# Reshaping a nanobody against an Oscillibacter regulator

Our target was a helix-turn-helix transcriptional regulator from Oscillibacter. Its site spanned several helices and their connecting loops, where hydrophobic patches lay among arginines and glutamates.

Here is the target: MLGENLKALRERRGVTQRMLAESIDVTPAHISAMENGVKIPNAAQVAVFAEVLGCTTDAIILGTGLELAQEKELIEKFRAASPTEREAARAALENRGVGA

And here is the starting nanobody: EVQLVESGGGLVQPGGSLRLSCAASGVTFIRNIMGWFRQAPGKGREFVATHLRSRYLDRTNYADSVKGRFTISRDNAGNSVYLQMNSLRAEDTAVYYCLFGVAGGGFDEPILDYWGQGTQVTVSS

Modelled complex:
Amino acid sequence: MLGENLKALRERRGVTQRMLAESIDVTPAHISAMENGVKIPNAAQVAVFAEVLGCTTDAIILGTGLELAQEKELIEKFRAASPTEREAARAALENRGVGA
Amino acid sequence: EVQLVESGGGLVQPGGSLRLSCAASGVTFIRNIMGWFRQAPGKGREFVATHLRSRYLDRTNYADSVKGRFTISRDNAGNSVYLQMNSLRAEDTAVYYCLFGVAGGGFDEPILDYWGQGTQVTVSS
Repeated sequence: MLGENLKALRERRGVTQRMLAESIDVTPAHISAMENGVKIPNAAQVAVFAEVLGCTTDAIILGTGLELAQEKELIEKFRAASPTEREAARAALENRGVGA
Repeated sequence: EVQLVESGGGLVQPGGSLRLSCAASGVTFIRNIMGWFRQAPGKGREFVATHLRSRYLDRTNYADSVKGRFTISRDNAGNSVYLQMNSLRAEDTAVYYCLFGVAGGGFDEPILDYWGQGTQVTVSS
């Protein structure tokens, strides 16, 4: 859970495990262990990650806001898309699960 | 209201160079994260470069495909980020987007980042 959120937030920012390890003075393997759920970061480490990655500690611990951030990106892509692309995306969404 | 405006895109021959700029306005927050992503036709958005600057970390990172050819930089005021693109190849053709990420997020937005509208880079003979 936390490890998956940490990985998603790190990758969202183009940050390597090595860079994140540097921020708390550990090895990249230690970050990998945190992301895989083998180790749990302490509260101070989570606070450093939140500042480095530009998010709240709740985004790391609970995944708060992660789905919404992804939705905002899709909206911006949709607005920037061509009329043909927008029509195709709209049609795909309207066909999905609408029969219920 | 935060707005990001990319510029510097265009048509260039293989082996050429371009310098992309992204200027931010309406920003009152510390901008720890500045970066560039790109999207080629029919593909997903792909990481290009990032610069993280905080009291814990001051580092850049590049996608393997652009290492040695692209350089990210920012001005000292922190309102602009740049991407110097050298030795351009056809596979670099894409819409390039800048990203500004805000330290600590917001009270009602746990992840607070801003994206520009994109600038087209086309590398073609």

Each effect reported here rests on a computed assessment of a predicted structure, and nothing was measured. Residues are numbered sequentially along each chain, without an antibody numbering scheme.

## 1. p.Leu52Tyr and p.Ser54Asn

Introduce p.Leu52Tyr and p.Ser54Asn, and what you got was a steep decline in predicted binding. In the binder's CDR2, Leu52 had rested against target Val15 and Val52, while Ser54 only grazed the surface. The variant could not be placed reliably. Perhaps tyrosine was too bulky for that patch, though neither mutation was tested alone.

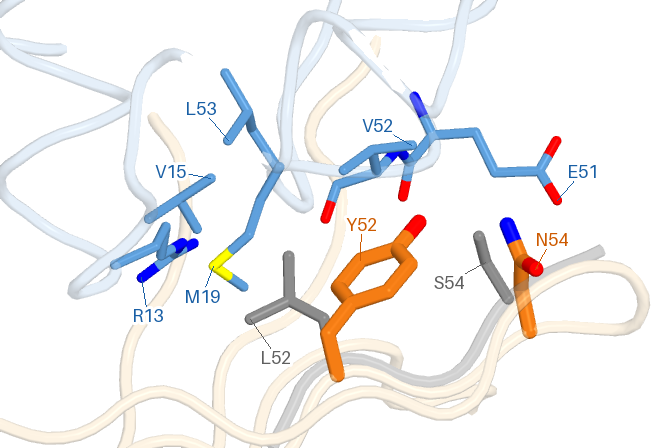
Mutations p.Leu52Tyr and p.Ser54Asn, overlaid on the earlier pose near target Val15 and Val52, with old side chains gray, new ones orange and target residues blue. Each close-up shows one of several predicted models, with close polar atoms joined by dashes; the text follows the consensus of the predictions, so the two can differ.

## 2. p.Ile33Leu, p.Thr50His and p.Leu57Gly

All told, the p.Ile33Leu, p.Thr50His and p.Leu57Gly variant was predicted to bind far more weakly than the start. Binder Ile33 had touched target Arg13 and Leu53, Thr50 had hydrogen-bonded to the Arg13 backbone, and Leu57 had covered target Met19, Glu22 and Val52. No dependable pose emerged, plausibly because all these footholds were disturbed together.

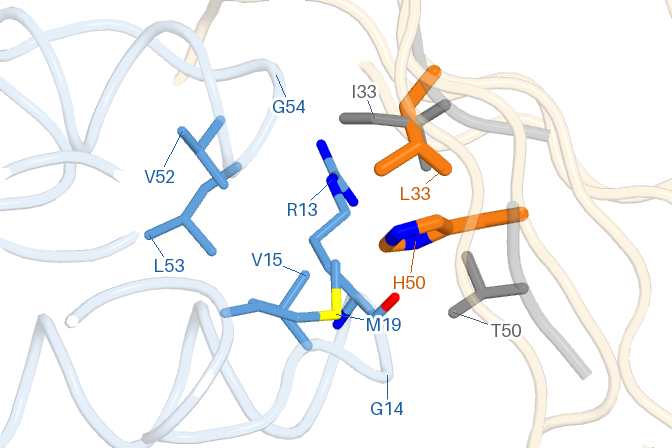
Mutations p.Ile33Leu and p.Thr50His near target Arg13, Gly14 and Leu53.

## 3. p.Leu57Val and p.Ile111Val

The p.Leu57Val and p.Ile111Val variant was expected to bind more avidly than the start, and became the running best. Binder Val57 exchanged target Met19 for Ser23, while Val111 in CDR3 exchanged target Ala59 for Ala69, keeping Leu9 and Leu66. Elsewhere, binder Leu52 reached Met19, Asn61 reached target Thr16, and the Leu112 backbone hydrogen-bonded to target Arg13. Smaller hydrophobic side chains may have let their neighbours settle closer.

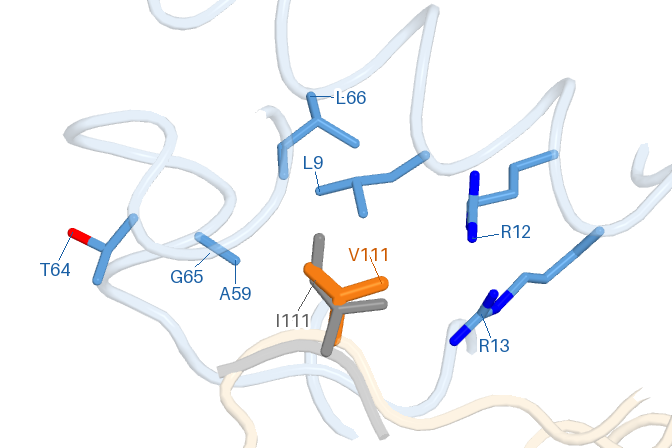
Mutation p.Ile111Val among target Leu9, Ala59 and Leu66.

## 4. p.Asn32Pro, p.Gly101Ala and p.Ala103Gly

With p.Asn32Pro, p.Gly101Ala and p.Ala103Gly in place, the modelled binder appeared to outbind the running best, so all three were carried forward. In CDR1, position 32 traded a hydrogen bond to the target's Glu51 backbone for packing against Val52. In CDR3, Ala101 met target Arg13, where glycine had made no lasting contact, and position 103 stayed peripheral. The new packing may have outweighed the losses, which included the binder's Leu112 hydrogen bond.

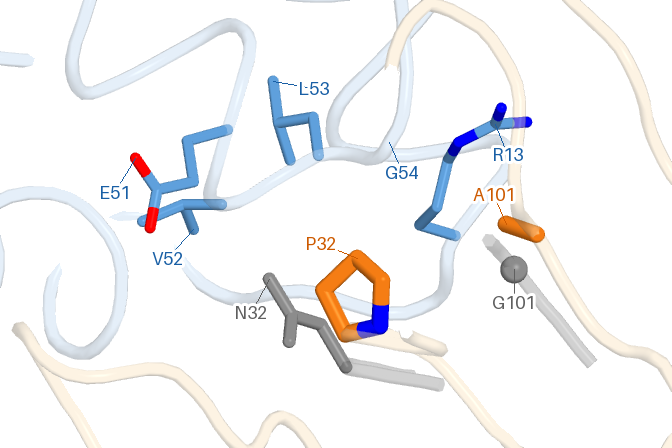
Mutations p.Asn32Pro and p.Gly101Ala near target Arg13, Glu51 and Val52.

## 5. p.Arg55Ser, p.Tyr56Phe and p.Val111Trp

Bring in p.Arg55Ser, p.Tyr56Phe and p.Val111Trp, and you got a large drop in computed binding. Binder Ser55 replaced a salt bridge to target Glu51 with hydrogen bonds, and Phe56 kept tyrosine's partners. Trp111 reached target Arg12 and Cys55, but neighbouring binder Pro110 lost its packing against target Thr56. The lost charge pairing or crowding by tryptophan could have been responsible.

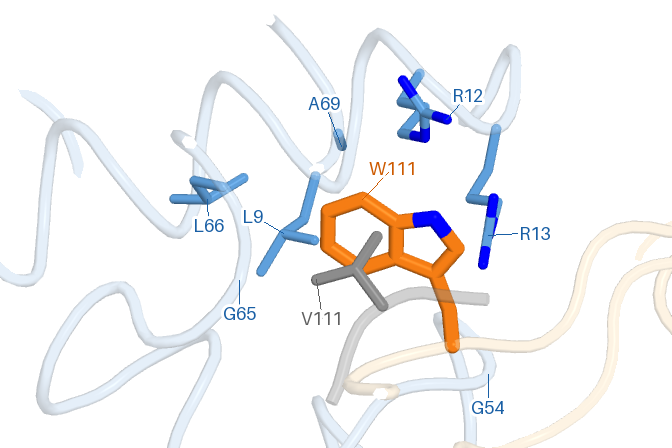
Mutation p.Val111Trp among target Leu9, Arg12, Leu66 and Ala69.

## 6. p.Ile33Tyr and p.Asp113Asn

Overall, the p.Ile33Tyr and p.Asp113Asn variant bound much more weakly in the prediction than the running best. Binder Asp113 had formed salt bridges with target Arg12 and Arg13, and Ile33 had leaned on that same Arg13. The complex could not be modelled with confidence. Neutralising the aspartate while adding a ring nearby may have spoiled the fit around the arginines.

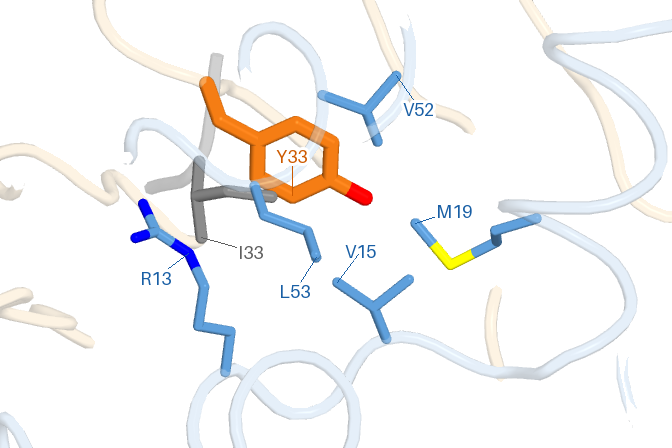
Mutation p.Ile33Tyr near target Arg13, Val52 and Leu53.

## 7. p.Val57Ile and p.Ala101Gly

The p.Val57Ile and p.Ala101Gly variant was expected to bind less avidly than the running best. Binder Ile57 added target Met19 to valine's contacts, but Gly101 almost let go of target Arg13, and binder Val111 lost Gly65. That suggested a useful role for alanine's methyl group, although the larger residue at 57 may also have cost something.

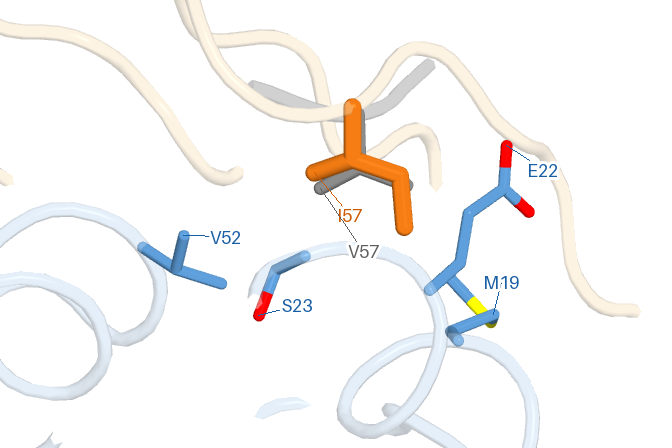
Mutation p.Val57Ile beside target Met19, Glu22, Ser23 and Val52.

## 8. p.Leu99Ile, p.Pro110Ile and p.Asp113Asn

With p.Leu99Ile, p.Pro110Ile and p.Asp113Asn in place, the binder was predicted to fall far short of the running best. Its Leu99 had been marginal, but Pro110 had made a backbone-to-backbone hydrogen bond with target Thr56 and lain against Thr64 and Gly65. No trustworthy pose remained. Losing proline's rigidity or aspartate's charge could each have unsettled CDR3.

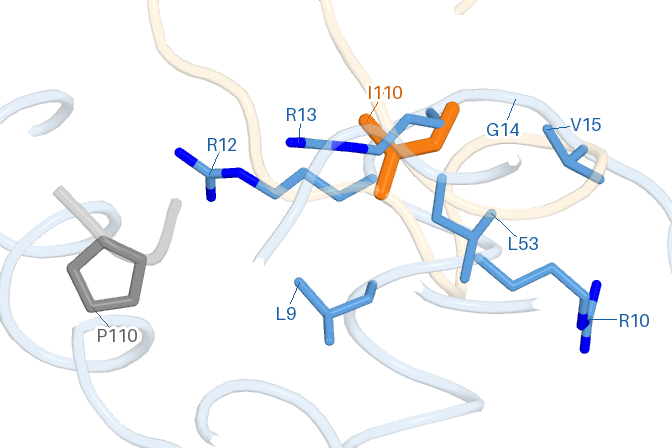
Mutation p.Pro110Ile, overlaid on the earlier pose, with target Leu9, Arg12 and Arg13.

## 9. p.Tyr56Phe, p.Pro110Asp and p.Leu112His

Introducing p.Tyr56Phe, p.Pro110Asp and p.Leu112His gave a sharp decline in modelled binding. Binder Phe56 retained its packing, and His112 remained peripheral. Asp110 kept the backbone bond to target Thr56 and even added a hydrogen bond, but it lost Gly65 and sat near target Asp58. Repulsion between those acids may have outweighed the gain.

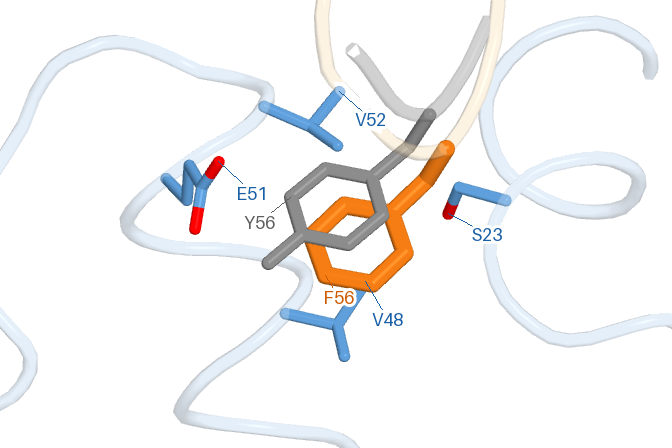
Mutation p.Tyr56Phe against target Ser23, Val48, Glu51 and Val52.

## 10. p.Tyr56Gly and p.Leu112Arg

All told, the p.Tyr56Gly and p.Leu112Arg variant had far weaker predicted binding than the running best. Glycine removed the ring that had covered target Ser23, Val48, Glu51 and Val52, while arginine put positive charge at a position that had brushed target Arg13. Either could have hurt, but the variant's placement was too uncertain to tell.

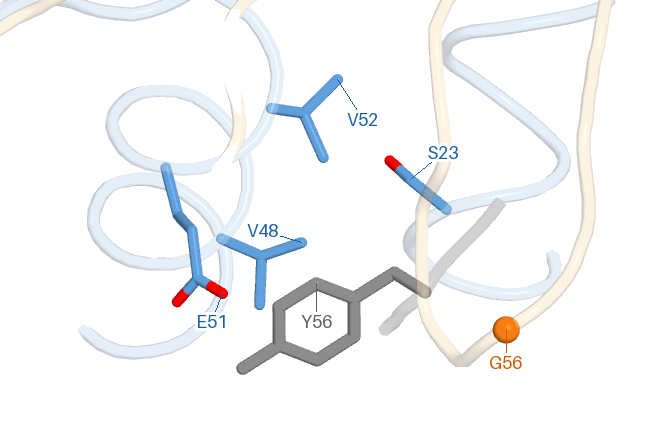
Mutation p.Tyr56Gly, overlaid on the earlier pose, near target Val48 and Val52.

## 11. p.Ile33Leu, p.Ser54Asn and p.Tyr56Phe

The p.Ile33Leu, p.Ser54Asn and p.Tyr56Phe variant was expected to bind far less avidly than the running best. These looked like mild changes: a shifted branch beside target Arg13, an amide near Val52, and a ring stripped of its hydroxyl. Yet no convincing pose was found, and the earlier contacts did not explain so large a fall.

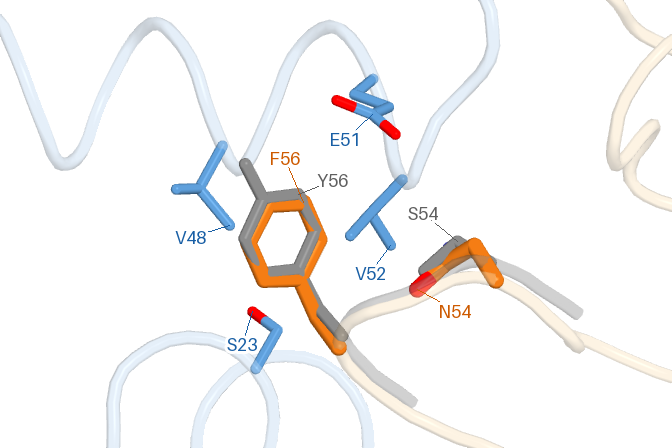
Mutations p.Tyr56Phe and p.Ser54Asn near target Glu51 and Val52.

## 12. p.Ile33Thr and p.Gly103Ser

With p.Ile33Thr and p.Gly103Ser in place, the modelled binder appeared to underperform the running best by a wide margin. Its Thr33 only skimmed target Arg13, where isoleucine had packed, and Ser103 stayed at the fringe. Arginine has a hydrocarbon stem as well as a charge, and a smaller, polar neighbour may have covered it poorly.

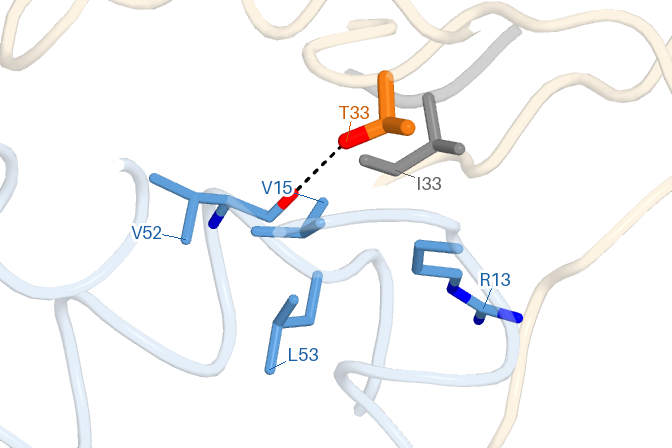
Mutation p.Ile33Thr near target Arg13 and Val52.

## 13. p.Leu99Phe, p.Ala101Glu and p.Val111Phe

Put in p.Leu99Phe, p.Ala101Glu and p.Val111Phe, and what you got was a heavy loss of predicted binding. Binder Leu99 had grazed target Arg12, Ala101 had sat against Arg13, and Val111 had nestled by Leu9 and Leu66. You might expect glutamate to pair with an arginine, but no reliable complex emerged. Possibly there was too little room for these larger side chains.

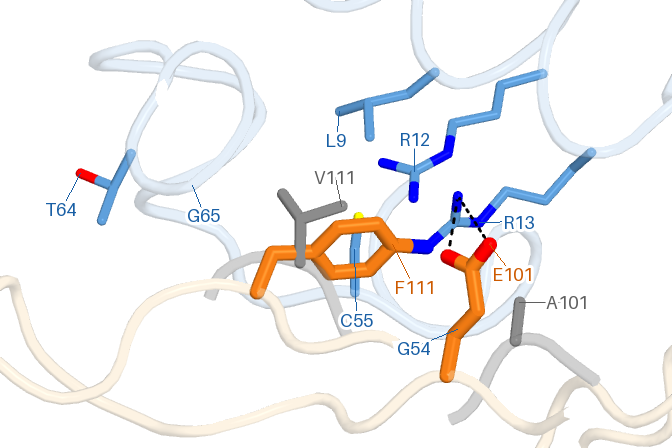
Mutations p.Val111Phe and p.Ala101Glu near target Leu9, Arg12 and Arg13.

## 14. p.Val57Leu and p.Gly103Ala

Taken together, p.Val57Leu and p.Gly103Ala, both returns to starting residues, weakened computed binding. Binder Leu57 regained target Met19 but lost Ser23 and Val52, while Ala103 hardly engaged. Binder Pro32 and Arg59 also lost packing, against target Val52 and Glu22 respectively. Valine again seemed the better fit at 57, though it was never isolated.

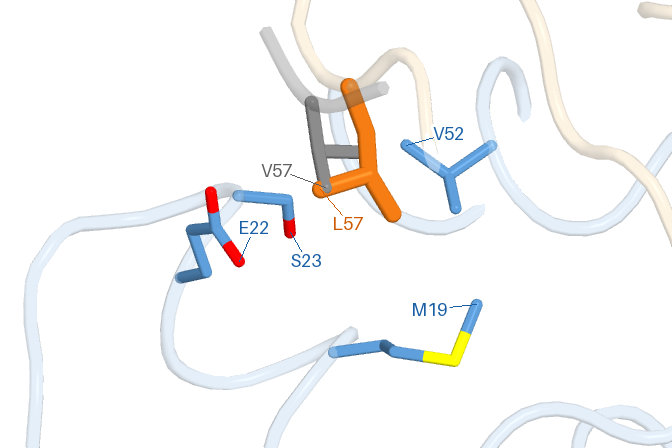
Mutation p.Val57Leu beside target Met19, Glu22, Ser23 and Val52.

## 15. p.Ile30Ser, p.Arg31Thr and p.Glu109Ser

The p.Ile30Ser, p.Arg31Thr and p.Glu109Ser variant was predicted to bind more avidly than the running best, and took its place. Binder positions 30 and 31 had no persistent target contact before or after, and Ser109 gave up a salt bridge to target Lys72. Binder Ile33 did regain target Leu53, hinting at a loop adjustment, but the contacts offered no clear explanation.

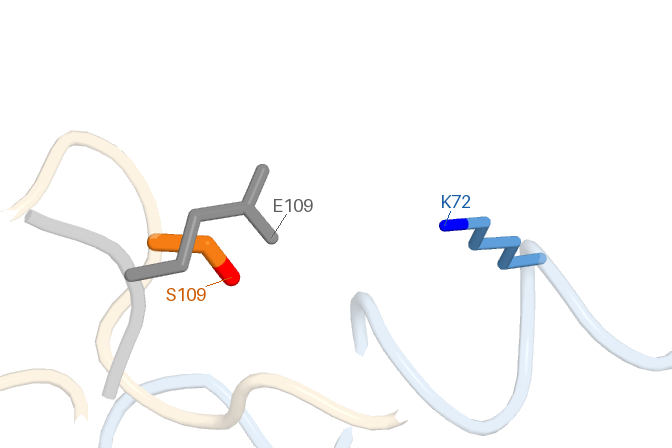
Mutation p.Glu109Ser near target Lys72.

## 16. p.Tyr56Phe, p.Leu112Phe and p.Asp113Ser

With p.Tyr56Phe, p.Leu112Phe and p.Asp113Ser in place, predicted binding fell far below that of the running best. Binder position 56 lost its hydroxyl, peripheral position 112 grew, and Ser113 lacked the charge to pair with target Arg12 and Arg13. The pose was uncertain, so the missing salt bridges were only a plausible cause.

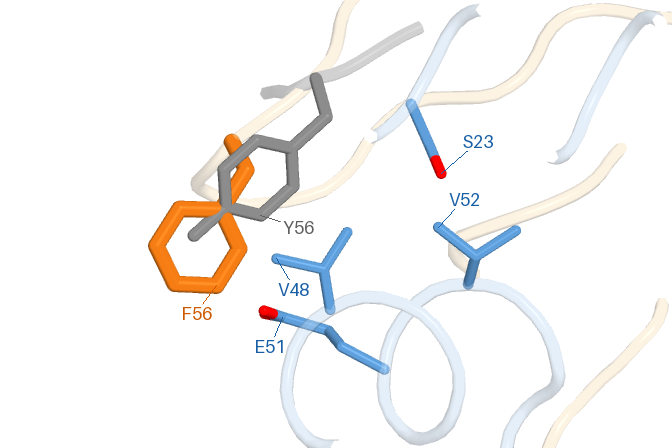
Mutation p.Tyr56Phe with target Ser23, Val48, Glu51 and Val52.

## What this target wants

The best design was variant 15, which also carried the mutations of variants 3 and 4. It was predicted to bind far better than the start, with moderate confidence in its interface.

Here is its sequence: EVQLVESGGGLVQPGGSLRLSCAASGVTFSTPIMGWFRQAPGKGREFVATHLRSRYVDRTNYADSVKGRFTISRDNAGNSVYLQMNSLRAEDTAVYYCLFAVGGGGFDSPVLDYWGQGTQVTVSS

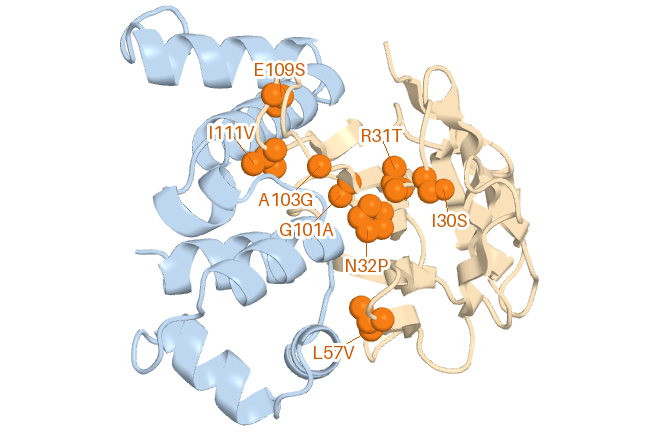
The final complex, with the target pale blue, the binder pale orange and side chains that differ from the start as orange spheres.

So what should you take away? Around target Arg12 and Arg13, the predictions favored charge backed by packing: an acid at binder position 113, isoleucine at 33 and a small alanine at 101.

Around target Val52, they favored binder Pro32, Leu52, Tyr56 and a compact Val57, flanked by Arg55 and Arg59 pairing with target Glu51 and Glu22. Polar Thr50 and Asn61 on the binder held the target's backbone. In CDR3, they favored proline at 110 against target Thr56, and a small hydrophobic residue at 111 against target Leu9 and Ala69. The salt bridge from binder position 109 was dispensable.

The predictions disfavored variants with aromatic bulk at binder positions 52 or 111, an acid at 110, a neutral residue at 113, or any tested replacement of Ile33 or Tyr56. Because the mutations always came in groups, treat each of these preferences as an inference.